# Mutating a nanobody against a TIGR02466 family protein

The surface covered by this nanobody comprises one face of a helix, a nearby β-strand and adjoining loops, and it mixes hydrophobic side chains with charged groups and exposed backbone. It belongs to a TIGR02466 family protein from Alphaproteobacteria. All structures and outcomes below come from computation, with no affinity measured.

Target sequence: MAPSPPHVCVVAQQWDERMQALDGVRFGNLFGSPVLDHHWPESTGLNGQLREAILVHERASPGAALTNVGGWHSETGTLGFCGQAGKALVQRIMAMTNEATARLYADHDTPVAALDWTLSVWANVSRRGAFNKMHTHPGATWSGVYYVDSGDSDPAAEGTAIHLTDPCPTRSGSFFPALTASNILFKPTPGLMILFPSYMPHTVMPHNGDGARISIAFNVRKEPFP

Starting nanobody: EVQLVESGGGLVEAGGSLRLSCVASGLDLDDYIMAWFRQVPGQEREFVSHILLDGGFTYYADSVKGRFTISRDNAKNAMYLQMNELKPDDTAVYYCAAKPFDYTFRRGADAYDFWGQGTQVTVSS

A model of the two together, with the target as the first chain:
Amino acid sequence: MAPSPPHVCVVAQQWDERMQALDGVRFGNLFGSPVLDHHWPESTGLNGQLREAILVHERASPGAALTNVGGWHSETGTLGFCGQAGKALVQRIMAMTNEATARLYADHDTPVAALDWTLSVWANVSRRGAFNKMHTHPGATWSGVYYVDSGDSDPAAEGTAIHLTDPCPTRSGSFFPALTASNILFKPTPGLMILFPSYMPHTVMPHNGDGARISIAFNVRKEPFP
Amino acid sequence: EVQLVESGGGLVEAGGSLRLSCVASGLDLDDYIMAWFRQVPGQEREFVSHILLDGGFTYYADSVKGRFTISRDNAKNAMYLQMNELKPDDTAVYYCAAKPFDYTFRRGADAYDFWGQGTQVTVSS
């Protein structure tokens, strides 16, 4: 008996039932990338504390020059300069990481493994025109971002957003372009957390607002490291 | 001097419930990740559950998920483990453990700095 599981990808369910010669057809969607996004409730107070601590640290630190162009990037590692607010955010990151991993295992009909993680975090402050070059995070397992402040970005414009790029560039073009995107974007909404595989190419578009766009980026590495 | 003291262990029939408590002194639990481990004689300590700083973020070993609930009350400097639907395989000495908050989220016993002396839980079949 073929199982008819109550899964969300029953796209072929509406096909014409009169096509009985096709009753044995199997439909699958392979090589997908798991991506999660979540708007954390009750973020206003936390974001206020993070914003204050990050801006103070920006004034006191020259920052790092990695993929950021025109913006400020804190030293990679911890959010010690954010005090208790940093610890609260790290707990959100770990909760999201565990949720993402559990859903990935469930999607493969596999009991979730108990995994150990090492987290690396940093803050970004971007003012008008600042951006991040396209990159990935070799050596990590999950990567992501949490938005503290939108920087008064224009929600109607495409600038300022983070763009996730299809890691398989050859599928772009003529294959059902209305259904297949080569890029997915997320606009900087305070309280939004996005999690994606570390292999996912991504860029942050030039900031188009008059305020500071403030985000906290992170990498989570599975231990032991391969 | 840091002390973690467990209580609430005992003998219970299979299917029953127990609630363990761990009370800390000599440290402020606000900045500590807390965990329960258990140990059967002759075996290594086994991770049961941990709870992060504010109690909203918990993780459980597969063997206890859905049956056990960890909680903490930082005002009382205490952590708890509600154990339901107990099985004979849950028989062990249960230990309270604590480590300072850090960016390394390991579940092995060697990751924890402070330990209680343990409380025996025995589940009869």
């Amino acid at each position: 008996m073929a199982p008819s599981p109550p899964h969300v990808c029953v796209v072929a369910q509406q096909w014409d039932e009169r096509m009985q010669a096709l009753d044995g057809v199997r439909f699958g969607n392979l090589f997908g990338s798991p991506v999660l996004d979540h708007h954390w409730p009750e973020s206003t107070g936390l974001n206020g504390q993070l914003r204050e601590a990050i801006l103070v640290h920006e004034r006191a630190s020259p920052g790092a020059a990695l993929t950021n162009v025109g913006g400020w990037h804190s030293e990679t590692g911890t959010l010690g300069f954010c005090g208790q607010a940093g610890k609260a955010l790290v707990q959100r990151i770990m909760a999201m990481t565990n949720e993402a991993t559990a859903r990935l295992y469930a999607d493969h009909d596999t009991p979730v493994a108990a995994l150990d993680w090492t987290l690396s975090v940093w803050a970004n402050v971007s003012r008008r025109g600042a951006f991040n070059k396209m990159h990935t995070h070799p050596g990590a397992t999950w990567s992501g971002v949490y938005y503290v402040d939108s920087g008064d970005s224009d929600p109607a414009a495409e600038g300022t957003a983070i763009h996730l790029t299809d890691p398989c560039p050859t599928r772009s073009g003529s294959f059902f372009p209305a259904l297949t995107a080569s890029n997915i974007l997320f606009k900087p909404t305070p309280g939004l957390m996005i999690l994606f595989p570390s292999y996912m190419p991504h860029t942050v578009m030039p900031h188009n607002g008059d305020g500071a766009r403030i985000s906290i980026a992170f990498n989570v590495r599975k231990e032991p490291f391969p | 001097e840091v002390q973690l003291v467990e209580s609430g262990g005992g003998l219970v029939e299979a299917g029953g419930s127990l609630r363990l408590s761990c009370v800390a002194s000599g440290l402020d639990l606000d900045d500590y990740i807390m965990a329960w481990f258990r140990q059967v004689p002759g075996q290594e300590r086994e991770f049961v559950s941990h709870i992060l700083l504010d109690g909203g973020f918990t993780y459980y070993a597969d063997s206890v998920k859905g049956r056990f609930t960890i909680s903490r009350d930082n005002a009382k400097n205490a952590m708890y483990l509600q154990m339901n639907e107990l099985k004979p395989d849950d028989t062990a000495v249960y230990y309270c453990a604590a480590k300072p908050f850090d960016y390394t989220f390991r579940r092995g016993a060697d990751a924890y700095d402070f330990w209680g002396q343990g409380t025996q839980v025995t589940v009869s079949s």

Residues are numbered sequentially along each chain, without an antibody numbering scheme. The binder's CDR1 and CDR2 meet the target helix, while CDR3 spans helix, strand and loops. Each trial is compared with the current lead, initially the starting nanobody.

## Trial 1: F57→I

F57→I yields a binder predicted to be looser than the current lead. In CDR2, F57 rests against target W40, Q91, R92 and A95, whereas isoleucine reaches only Q91 and A95. The reduced coverage may contribute, and the mutation is dropped.

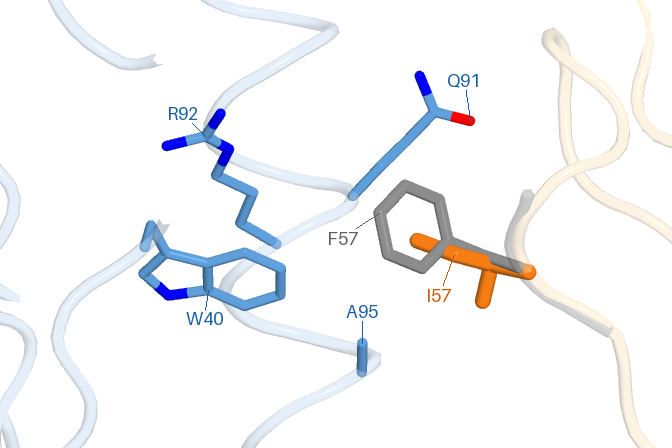
F57→I beside target W40, Q91, R92 and A95, with the old side chain gray, the new one orange and target residues blue. Throughout, dashed lines are the polar contacts of just the one model drawn; the text counts only contacts that most of the models share.

## Trial 2: L53→P + D54→F

L53→P + D54→F probably impairs binding severely, and the variant cannot be placed reliably on the target. In the lead's CDR2, L53 lies against target K87 and Q91, with a backbone hydrogen bond to Q91, which D54 only grazes. Proline could distort this backbone, or phenylalanine could crowd the helix. The causes cannot be separated, and neither mutation is kept.

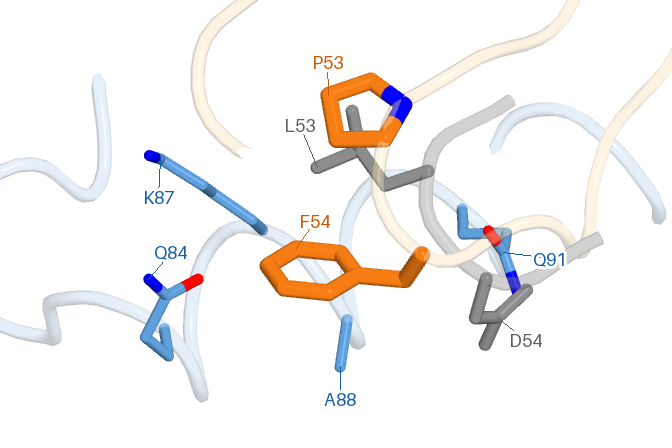
L53→P + D54→F near target Q84, K87, A88 and Q91.

## Trial 3: R107→N

The binder bearing R107→N is expected to engage the target about as tightly as the current lead. Asparagine at this CDR3 position gives up the salt bridge to target D116 but preserves hydrogen bonds to L115 and D116 and contact with A114. It also adds a hydrogen bond to the backbone of target A113. The charge thus seems dispensable when other polar contacts are available. The lead retains arginine.

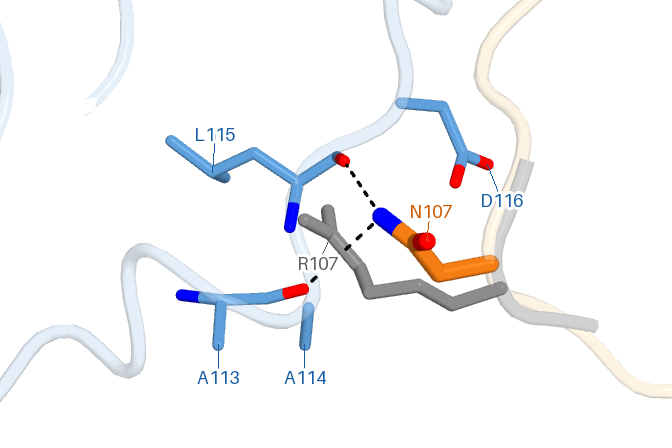
R107→N beside target A113, A114, L115 and D116.

## Trial 4: Y103→F + R106→M

With Y103→F + R106→M, modelled binding appears diminished. In CDR3, F103 keeps the tyrosine's contacts with target T78, V90, L119 and V121, but has no hydroxyl to bond with the L79 backbone. M106 touches target D116, as arginine does, and also E223, bringing a nonpolar side chain near acidic groups. Either change could be costly, and both are discarded.

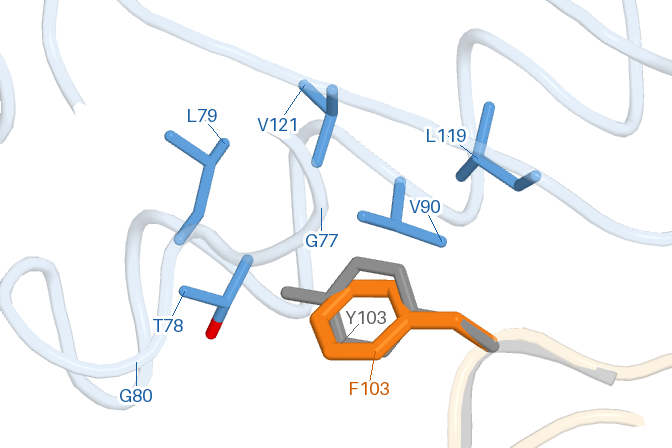
Y103→F among target T78, L79, V90, L119 and V121.

## Trial 5: D31→K + Y103→V

In silico, D31→K + Y103→V should lower affinity sharply, and no dependable bound arrangement emerges. The lead's D31, in CDR1, forms a hydrogen bond to target Q84 and a salt bridge with K87, which lysine would presumably repel. Valine, meanwhile, lacks the reach and hydroxyl of binder Y103. Both explanations are plausible, and the lead stands.

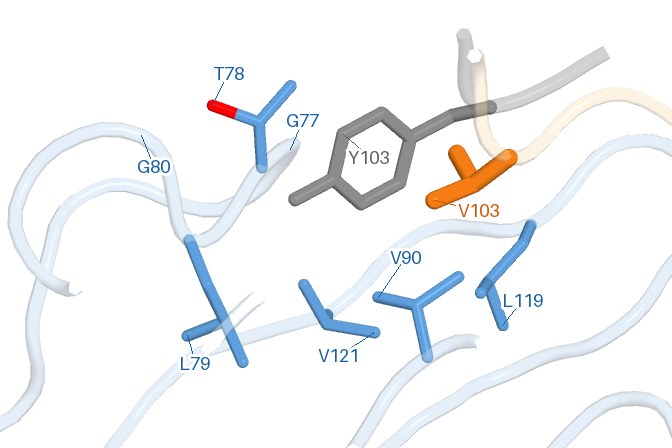
Y103→V near target T78, L79, V90, L119 and V121, with the variant laid onto the earlier design's pose.

## Trial 6: Y103→W

With Y103→W applied, predicted binding is greatly reduced, and the binder's position becomes uncertain. Tryptophan is probably too bulky for the space among target T78, V90, L119 and V121, and cannot reproduce the hydroxyl's bond to L79. This single mutation suggests that aromatic character alone is insufficient here. Tyrosine stays.

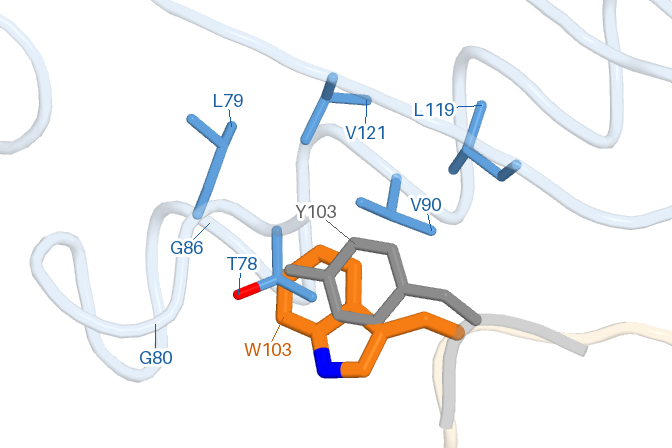
Y103→W among target T78, L79, G86, V90, L119 and V121.

## Trial 7: D54→E

D54→E yields a binder predicted to be tighter than the current lead. Binder D54 only brushes target Q91, and the longer glutamate makes no lasting contact. Around it, binder D30 and F57 gain backbone hydrogen bonds to target K87 and Q91, respectively. The D31–Q84 and L53–Q91 hydrogen bonds and the F57–R92 contact (binder residues first) disappear. The loops may settle differently on the helix, although these exchanges do not clearly explain the gain. This variant becomes the current lead.

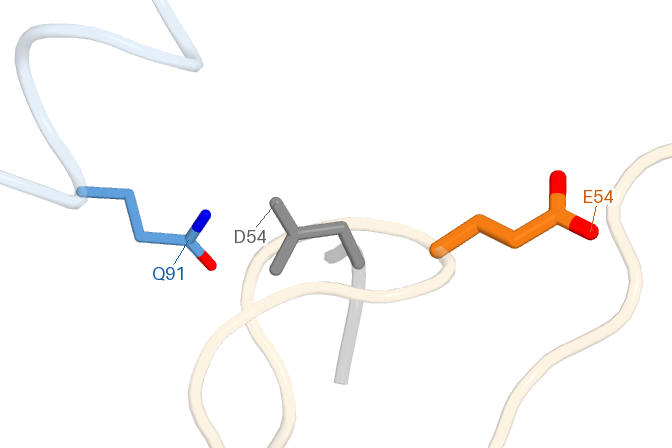
D54→E near target Q91.

## Trial 8: R107→P + A109→P

R107→P + A109→P probably impairs binding. In the new lead, binder R107 touches target A114 and uses its backbone to hydrogen-bond with D116. Proline, which has no backbone NH, keeps the contact but loses the bond. CDR3 position 109 stays clear of the target with either residue. The pair is set aside.

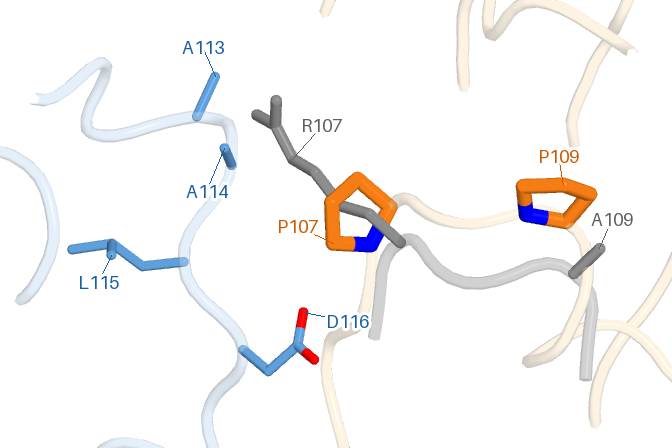
R107→P + A109→P near target A113, A114, L115 and D116.

## Trial 9: R107→P

The binder bearing R107→P alone is expected to engage the target less tightly than the current lead. Again, contact with target A114 survives and the hydrogen bond to D116 does not, so this mutation could account for the previous result. The tolerated asparagine preserves that bond, which suggests that the backbone matters more than the charge. Arginine remains.

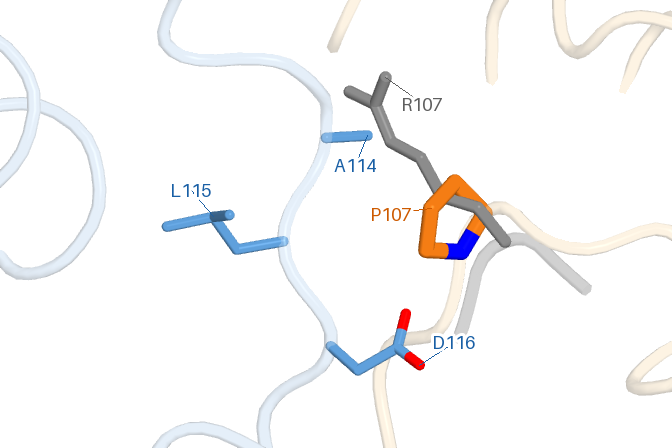
R107→P beside target A114, L115 and D116.

## Trial 10: D102→G + R107→P

In the presence of D102→G + R107→P, modelled binding appears much diminished. P107 now touches target A114, L115 and D116, still without the hydrogen bond. In CDR2, F57 trades target A95 for R92, and L53 loses contact with Q91. Neither residue at binder position 102 holds the target, yet the loss exceeds that from proline alone. Glycine may loosen CDR3 between F101 and Y103. Neither mutation is retained.

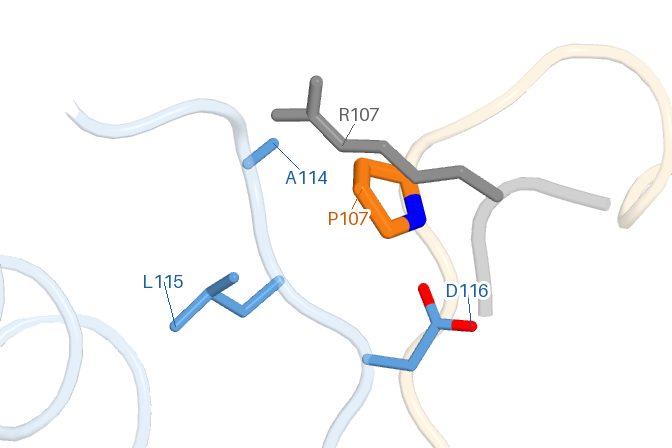
R107→P, from the double mutant, beside target A114, L115 and D116.

## Trial 11: T104→N

In silico, T104→N should lower affinity. Both side chains at this CDR3 position merely skim target W117 and T118. Farther away, binder F57 gains target M94 but loses W40 and its hydrogen bond to Q91. The local contacts offer no explanation, though β-branched threonine may favor the extended backbone that pairs with the target strand. Threonine is kept.

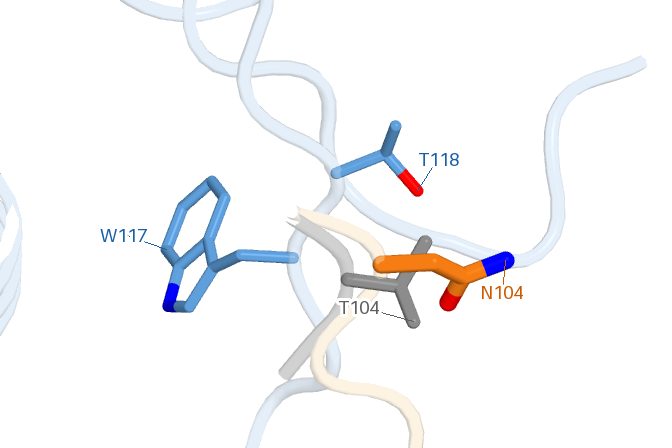
T104→N near target W117 and T118.

## Trial 12: F57→Y + F105→Y

With F57→Y + F105→Y applied, binding is predicted to be greatly reduced. Binder Y57 gains a hydrogen bond to target N98 but leaves W40. In CDR3, Y105 keeps target V90, M94 and the backbone bond to W117, but loses L119. A hydroxyl may be unwelcome in this hydrophobic patch, although neither mutation is tested alone. The lead is unchanged.

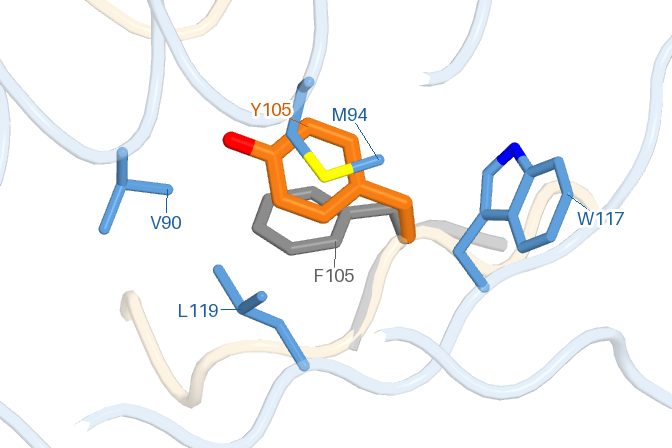
F105→Y among target V90, M94, W117 and L119.

## Trial 13: F101→W

F101→W yields a binder predicted to be looser than the current lead. Both rings at this CDR3 position lie against target K87 and V90, so the contacts do not explain the loss. The larger indole finds no new partner and may fit less well. Phenylalanine stays.

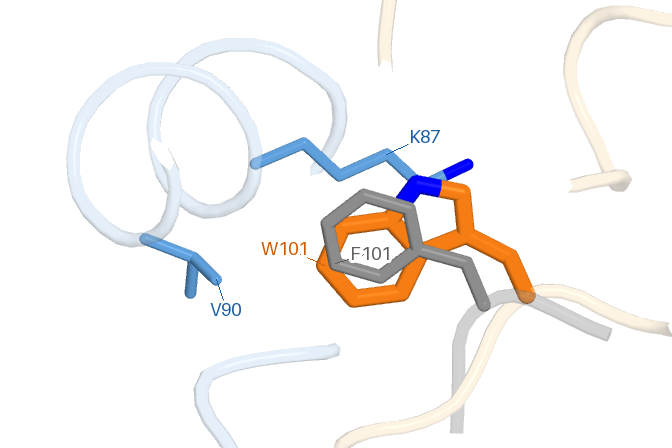
F101→W beside target K87 and V90.

## Trial 14: F101→D

F101→D probably impairs binding severely. Aspartate loses target V90 and hardly reaches K87, while binder D31 loses its salt bridge to that lysine. Binder F57 also shifts from target W40 to M94. The site seems to need a nonpolar surface against the valine and the lysine's hydrocarbon stem, which a small acid cannot supply. The mutation is dropped.

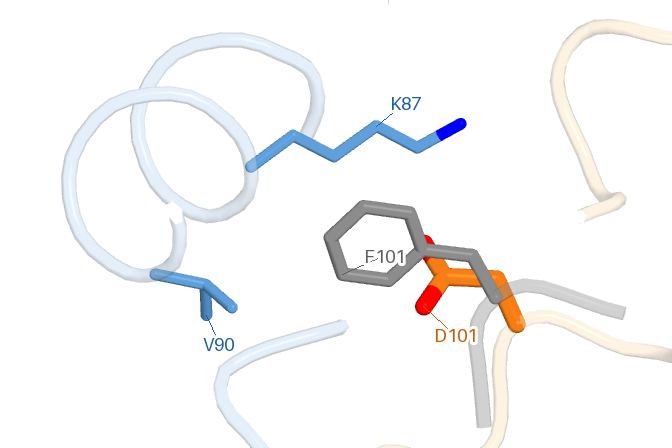
F101→D beside target K87 and V90.

## Trial 15: F57→P + D113→S

The binder bearing F57→P + D113→S is expected to engage the target more tightly than the current lead. P57 keeps contact with target Q91 and A95 but gives up W40 and the backbone bond to Q91. Binder L52 now reaches target M94, and L53 recovers its bond to Q91. Binder D30 loses its bond to K87, and F105 loses V90 and L119. Position 113, in the binder's CDR3, makes no persistent contact before or after.

Since isoleucine at 57 touches the same partners and fares poorly in an earlier lead, these contacts alone cannot explain the gain. Proline may stiffen CDR2, or serine may help indirectly, but neither can be credited separately. Both are carried forward.

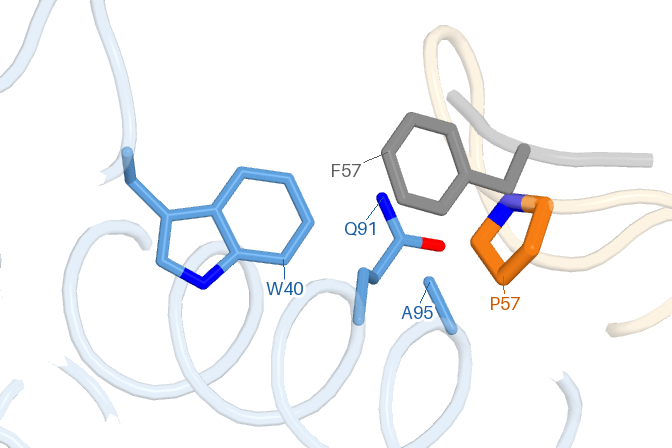
F57→P near target W40, Q91 and A95.

## What the target asks of a binder

The best design carries D54→E + F57→P + D113→S. Its interface is modelled with confidence, and its predicted binding is far better than that of the starting nanobody.

Final nanobody: EVQLVESGGGLVEAGGSLRLSCVASGLDLDDYIMAWFRQVPGQEREFVSHILLEGGPTYYADSVKGRFTISRDNAKNAMYLQMNELKPDDTAVYYCAAKPFDYTFRRGADAYSFWGQGTQVTVSS

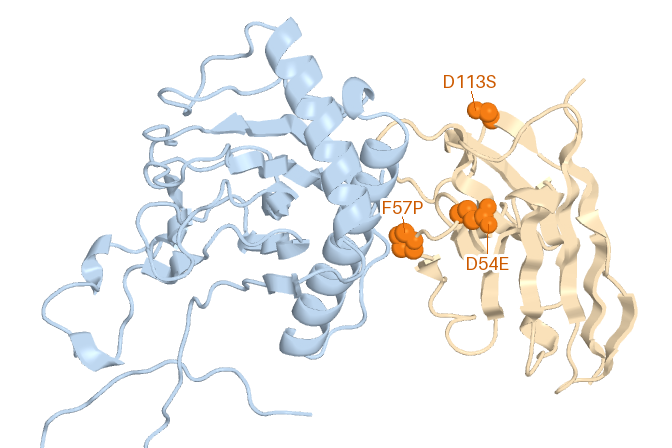
The final complex, with the target pale blue, the binder pale orange and side chains that differ from the start shown as orange spheres.

Along the target helix, the predictions favor an acid at binder position 31 facing K87, and nonpolar residues at 52, 53 and 57 covering K87, Q91, M94 and A95. Position 57 need not be aromatic, and glutamate is preferred to aspartate at 54 despite making no direct contact.

In CDR3, they favor phenylalanine at 101 against target K87 and V90, and tyrosine at 103, with its ring among T78, V90, L119 and V121 and its hydroxyl bonded to L79. Phenylalanine remains at 105, beside M94 and W117. The backbones of binder 103 and 105 pair with target L119 and W117. Binder R106 meets target D116, and position 107 accepts arginine or asparagine with a backbone bond to that same residue.

The predictions disfavor tryptophan at binder 101 or 103, aspartate at 101, isoleucine at 57, asparagine at 104 and proline at 107. Glycine at 102 is also suspect, and the other unfavorable mutations are implicated only as pairs.